# Side-chain replacements in a nanobody against NrdR

Our target is the transcriptional repressor NrdR.

Target sequence: MKCPYCGDKETKVVDSRSYSDGNSIKRRRECDLCNKRFNTIEKIFNLPIVVIKKNGEVEEFDRNKIYQGIIRSLVKRSYVQNKVDEMIDEIEREILTNYDGKIHSNVLGDTILEKLFLFDEVAYIRFASVYNKFENLDSFLNTIKEVKKRKRKR

Starting nanobody, numbered sequentially along its chain: ELQLVESGGGLVQAGGSLTVSCAASGRDFRNYYMAWSRQAPGKERELVAGISLFGRTKYADTVKGRFTISRDNAKNTLYLQMNSLKPEDTAMYYCAAGNHGLFGGLSVTDYWGQGTQVTVSG

In silico complex, binder last:
Amino acid sequence: MKCPYCGDKETKVVDSRSYSDGNSIKRRRECDLCNKRFNTIEKIFNLPIVVIKKNGEVEEFDRNKIYQGIIRSLVKRSYVQNKVDEMIDEIEREILTNYDGKIHSNVLGDTILEKLFLFDEVAYIRFASVYNKFENLDSFLNTIKEVKKRKRKR
Amino acid sequence: ELQLVESGGGLVQAGGSLTVSCAASGRDFRNYYMAWSRQAPGKERELVAGISLFGRTKYADTVKGRFTISRDNAKNTLYLQMNSLKPEDTAMYYCAAGNHGLFGGLSVTDYWGQGTQVTVSG
Repeated sequence: MKCPYCGDKETKVVDSRSYSDGNSIKRRRECDLCNKRFNTIEKIFNLPIVVIKKNGEVEEFDRNKIYQGIIRSLVKRSYVQNKVDEMIDEIEREILTNYDGKIHSNVLGDTILEKLFLFDEVAYIRFASVYNKFENLDSFLNTIKEVKKRKRKR
Repeated sequence: ELQLVESGGGLVQAGGSLTVSCAASGRDFRNYYMAWSRQAPGKERELVAGISLFGRTKYADTVKGRFTISRDNAKNTLYLQMNSLKPEDTAMYYCAAGNHGLFGGLSVTDYWGQGTQVTVSG
């Protein structure tokens, strides 16, 4: 791994830890030349996942696009970074296991909405408003009512 | 804690139908992915059917077209309608719940019921 500070090609791992519930490995690296330390994350490079669009076109699954959509829904919300990564890892596994690596875009959107529903209710509503493009006020109010029913009170 | 209690198992002739159900209590049923699994004597437990929070379903190939999973969130009850039953469907049927989606099933399931026996003769 090339050092990001001095460009030396020789860096060594000095610590490794599980990350994203074991789906990735976080490594602490040290440069042999300048002795500066930095972190890297090791994960599977190419998952064989594609998204089938409404028009029938097939495109590669873009983890970063999904991540950015989720993060936009979490603006001003408190969250732990590795929990968002775990959510996306779970989505990828569901696509591989339940859809043989090929998922229709509407099903993918519904999958993300379900994860967000459990993760953060405000983020769910924000994502749903963009993804579903609520047709009328009643549709929006019904979504809010379902979110409220989820909560338990004494 | 979510508690799961299955019922409706029994003896049925091949080609017959049976509905098993799972009553949930202790936590809000609506917040869980739900599944039916089964274990035949001498075999590993296998996922039969799953249903998401919003009603998306997945079935094992061996039961697809014959079994229907459904949930009634108002009654906190999960159902499995089993049609065209075969002797190889004989197993203990378990209700299962988790928060990790429909993938993989058993290794990510947080809660299990005690099971209900389904026996298909003939």

Every complex we discuss is a computed model, and every binding outcome is a prediction drawn from those models, not a measurement.

## H100D

We begin with H100D, in the nanobody's CDR3, which comes out behind the starting design in the prediction. H100 uses its backbone to hydrogen-bond with target K115, and with aspartate there is no reliable model of the complex. Aspartate has the same backbone atoms, so that bond alone doesn't explain the result. The start remains our incumbent, the best design so far.

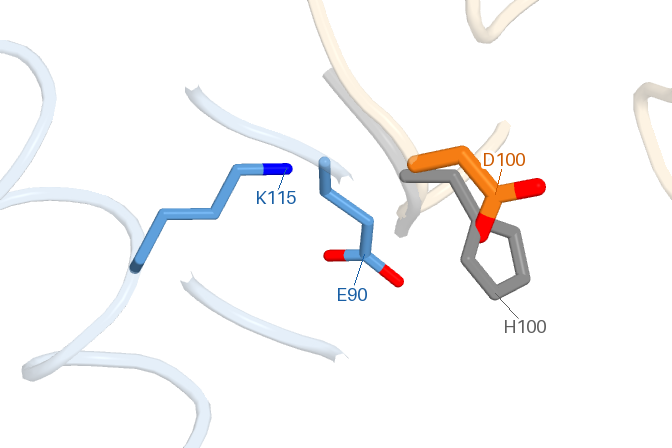
H100D beside target E90 and K115, with the old side chain gray, the new one orange and target residues blue. In every panel, a dashed line is a polar contact in that particular model; the text follows the consensus of the predictions, so the two can differ.

## R56K

R56K, in CDR2, lands far behind. The binder's arginine forms salt bridges with target E94 and E114 and a hydrogen bond with Y99, while the lysine design cannot be placed with confidence. Both residues are positive, so charge appears insufficient. Arginine's broad, flat guanidinium group can probably span partners that lysine's single amino group cannot.

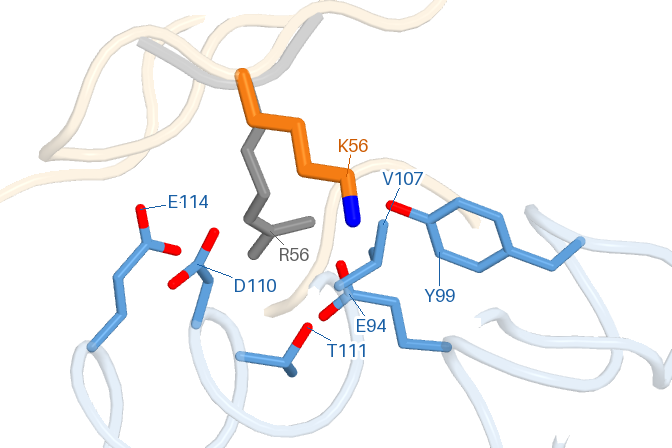
R56K laid onto the earlier design's pose, among target residues including E94, Y99 and E114.

## L102I/F103L

Now take L102I/F103L in CDR3. The prediction puts this pair ahead. Before, binder L102 only grazes target E94 and N98, and F103 grazes N98. Afterward, I102 rests against target R93, E94 and T97, and the backbone of L103 hydrogen-bonds to E94 and N98.

Nearby, binder G101 gains backbone bonds to target E90 and K115, although binder Y33 and H100 lose their bonds to E114 and K115, respectively. The loop seems to settle more closely against the helix, but we can't credit either replacement alone. Both carry forward.

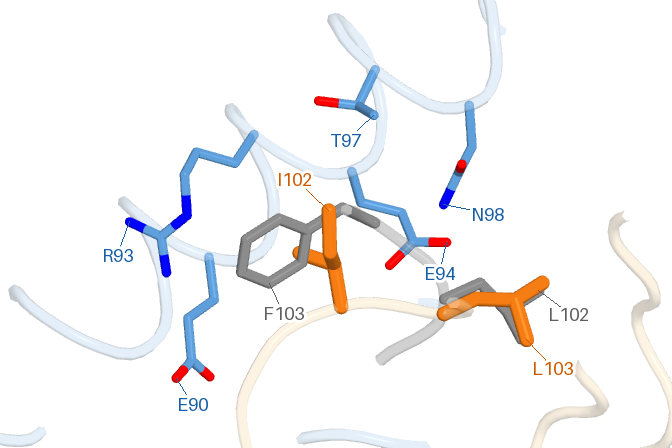
L102I/F103L with target E90, R93, E94, T97 and N98.

## N31R

With N31R, in CDR1, the design comes out ahead and becomes the incumbent. Asparagine makes only glancing contacts, including with target F117 and L118. Arginine lies against L118, hydrogen-bonds to its backbone and forms a salt bridge with target E121. Its length plausibly lets it cover a hydrophobic surface while delivering a positive charge to the acid beyond.

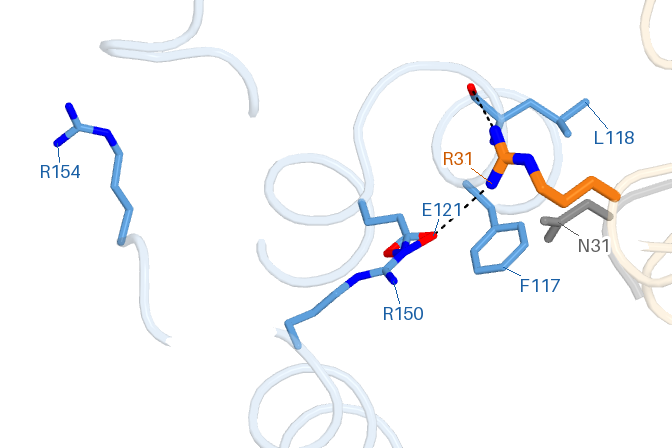
N31R near target residues including F117, L118 and E121.

## R31K/I102L

R31K/I102L falls behind the incumbent. Binder K31 keeps the salt bridge to target E121 and contacts F117 and L118, but lacks the bond to L118's backbone. Binder L102 trades isoleucine's packing for a backbone bond to target N98, and neighboring G101 loses its bonds to the target. Either replacement could be responsible, and we keep neither.

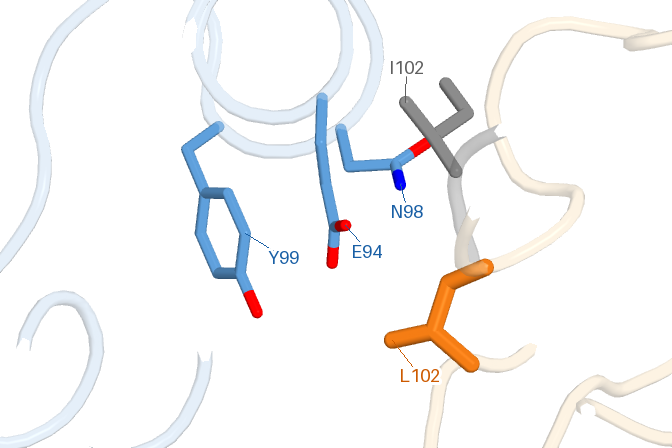
I102L with target E94, N98 and Y99, the old binder laid onto the new pose.

## R30S/I102P

Next, R30S/I102P trails in the prediction. Binder R30 only brushes target K149, and serine finds no lasting partner. Of the target residues that I102 covers, proline retains just R93, and binder G101 loses its bond to target E90. Proline's constrained backbone may disturb the loop, though the pairing prevents a firm attribution.

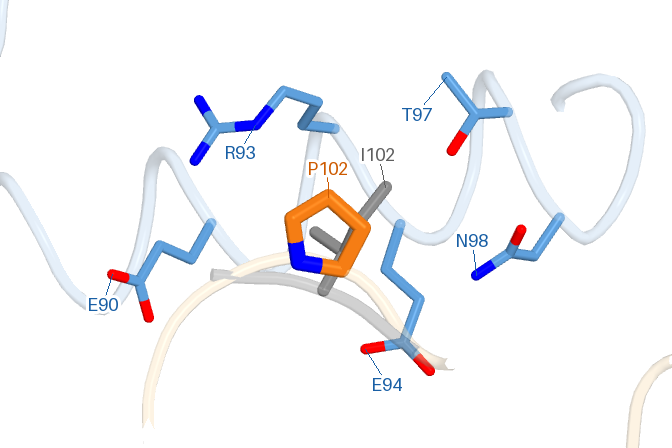
I102P beside target E90, R93, E94, T97 and N98.

## L53Y

Back in CDR2, L53Y comes out far behind. The binder's leucine nestles against target E114, F117 and L118; tyrosine yields no trustworthy pose. A reasonable inference is that this patch suits a compact aliphatic group and cannot accommodate a longer, rigid ring with a polar tip.

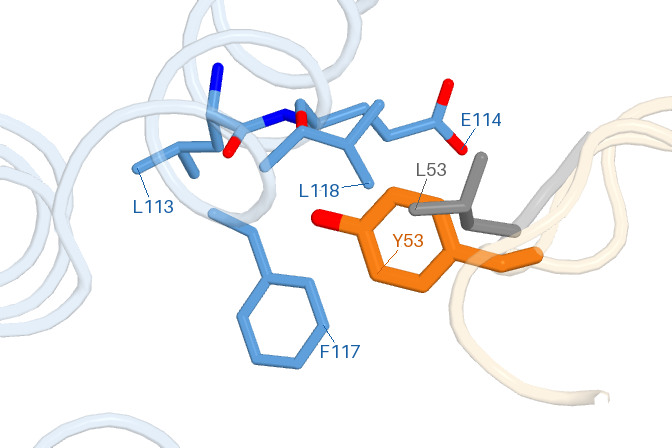
L53Y laid onto the earlier design's pose, with target L113, E114, F117 and L118.

## I102H/L103Q

The prediction places I102H/L103Q behind the incumbent. Binder H102 gives up the packing along target R93, E94 and T97 and merely skims E90. Binder Q103 lacks the backbone bonds to target E94 and N98. Polar replacements might look suitable for so polar a helix, but arginine and glutamate also have hydrocarbon stems, which may be what isoleucine uses.

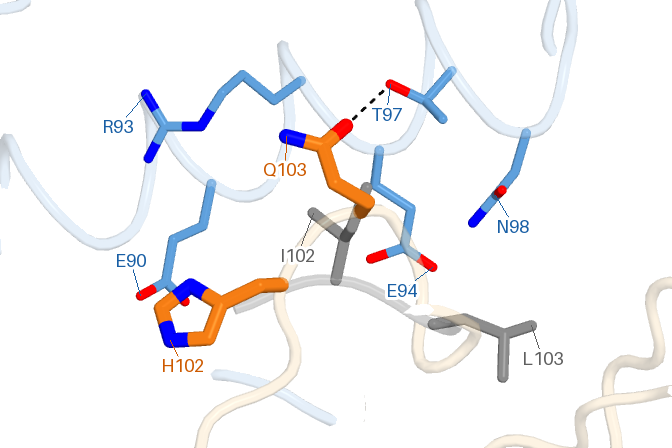
I102H/L103Q facing target E90, R93, E94, T97 and N98.

## K58N

K58N, in CDR2, finishes behind. Both lysine and asparagine touch target N98 and hydrogen-bond to it. Elsewhere, binder Y33 switches its bond from target K115 to E114, and binder R56 gains contact with target T111. The lost positive charge might matter, but these contacts give no clear explanation.

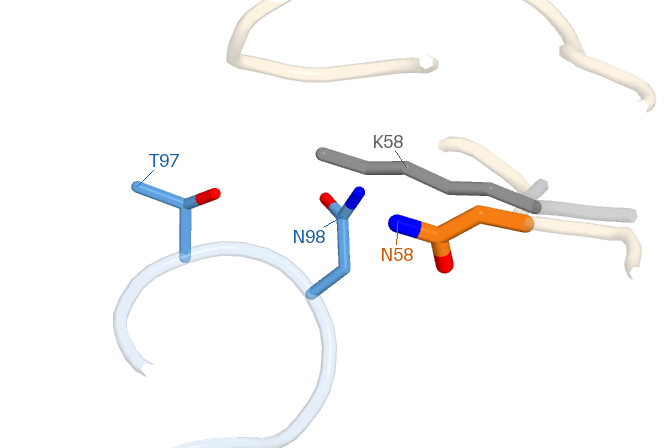
K58N next to target T97 and N98.

## L103Y

L103Y leaves the design behind the incumbent. The binder's backbone here still bonds to target N98, but no longer to E94. Other contacts go too: binder G101 with target E90, I102 with T97, and F54 with F117. The bulky ring probably shifts CDR3, showing how a side chain can matter even where the backbone makes the bonds.

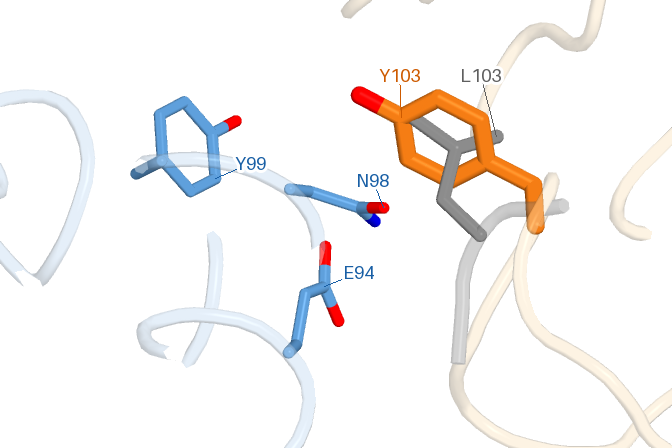
L103Y alongside target E94, N98 and Y99.

## F54T

F54T, in CDR2, drops far behind in the prediction. The binder's phenylalanine sits against target L113, E114, F117 and Y124, with its backbone bonded to E114. With threonine, no convincing complex emerges. This small, polar side chain presumably leaves a largely hydrophobic patch unfilled.

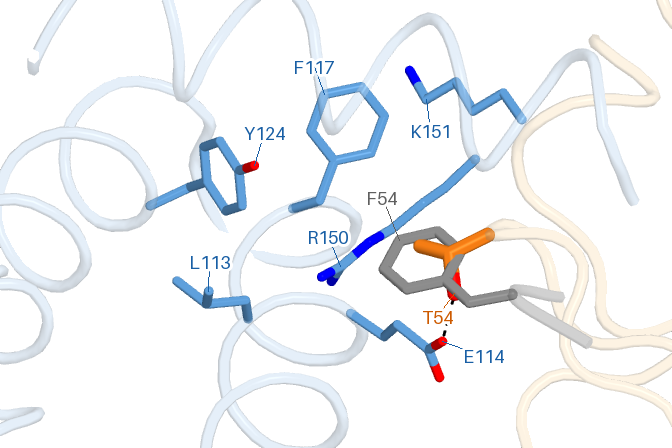
F54T among target residues including L113, E114, F117 and Y124.

## K58R/L103I

Together, K58R/L103I come out behind. Binder R58 adds hydrogen bonds to the backbone of target T97 and N98, and binder H100 gains one to target E90. However, binder I103 loses leucine's backbone bonds, and I102 lets go of target T97. The losses in CDR3 may outweigh the gains, although neither replacement is tested alone.

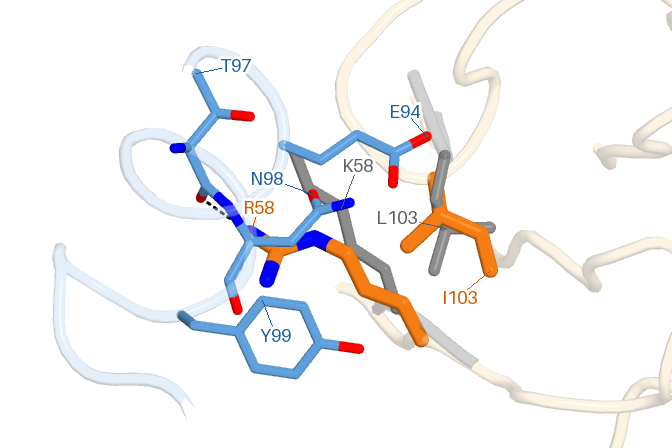
K58R/L103I with target E94, T97, N98 and Y99.

## R31G

R31G puts the design far behind. Without a side chain, this CDR1 position loses its salt bridge to target E121 and its bond to the L118 backbone, leaving only faint contact with L118. Glycine's flexibility may add to the cost.

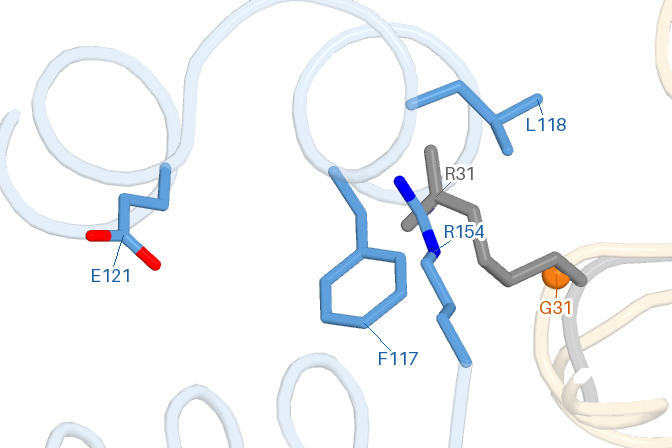
R31G near target F117, L118, E121 and R154.

## R30W

One position earlier, R30W also ends up far behind. Where arginine hardly reaches target K149, tryptophan leans on target F117, R150 and K151. But consider its neighbor: binder R31 loses its contacts with target L118 and E121. The large ring seems to gain its surface by displacing a more valuable residue.

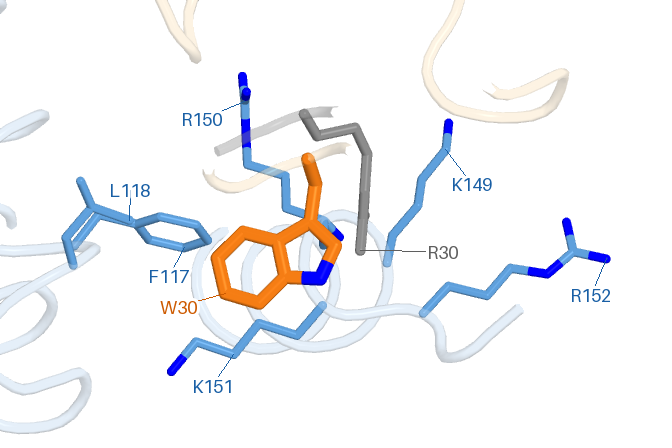
R30W with target F117, L118 and K149 through R152.

## G105D

G105D, in CDR3, comes out ahead in the prediction and gives us a new incumbent. Neither glycine nor aspartate makes a persistent contact with the target, so the contacts don't account for this. Aspartate might restrict the loop's motion or alter its electrostatics, but that is conjecture.

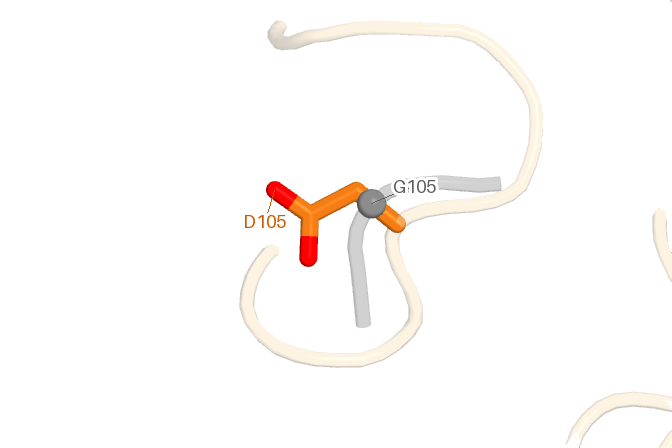
G105D, with no target residue close enough to be drawn.

## R31N

R31N, made with D105 in place, slips behind the incumbent. Here binder R31 lies against target F117 and L118, bonds to both backbones and pairs with E121. Asparagine only grazes F117 and L118, which again suggests that this position benefits from reach and charge. We keep arginine.

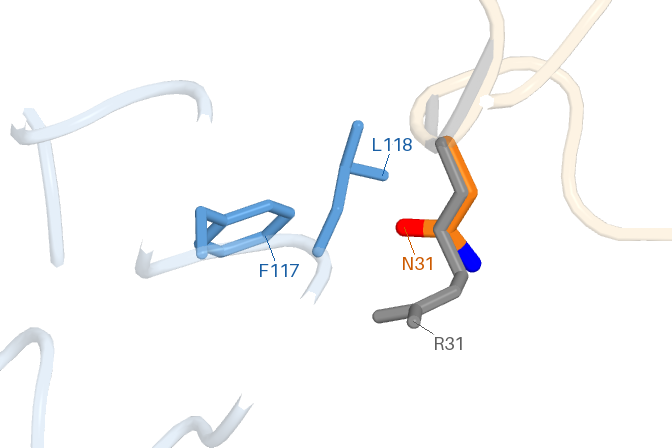
R31N with target F117 and L118, the old binder laid onto the new pose.

## N31R/L102I/F103L/G105D

The best design overall carries N31R/L102I/F103L/G105D. It comes out far ahead of the start in the prediction, with a confidently modeled interface.

Its sequence: ELQLVESGGGLVQAGGSLTVSCAASGRDFRRYYMAWSRQAPGKERELVAGISLFGRTKYADTVKGRFTISRDNAKNTLYLQMNSLKPEDTAMYYCAAGNHGILGDLSVTDYWGQGTQVTVSG

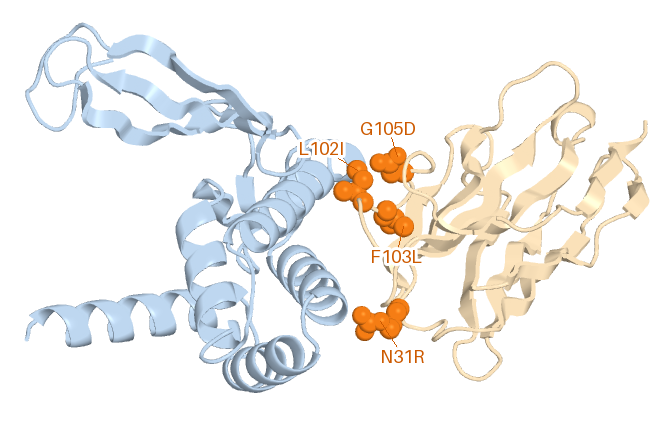
The whole final complex, with the target pale blue, the binder pale orange and the side chains of N31R/L102I/F103L/G105D as orange spheres.

So what does NrdR want from a binder? In CDR2, the predictions favor a compact hydrophobic L53 and an aromatic F54 against the target helix around F117, with R56 bridging target E94 and E114. Binder Y33, S52 and K58 add hydrogen bonds to target K115, E114 and N98, respectively. In CDR1, they favor arginine at 31, long enough to cross target L118 and meet E121.

In CDR3, the preferred pair is aliphatic: I102 with L103, a combination that lets the loop's backbone bond to target E90, E94, N98 and K115. Aspartate is favored over glycine at binder position 105, for reasons that remain unclear.

The predictions argue against shortening binder residues 31, 54 or 58, swapping R56 for lysine, putting aspartate at 100, or making 102 and 103 both polar. They also disfavor large rings at 30, 53 and 103. On this modeled surface, a new contact appears to be worth little if it costs the neighboring residues theirs.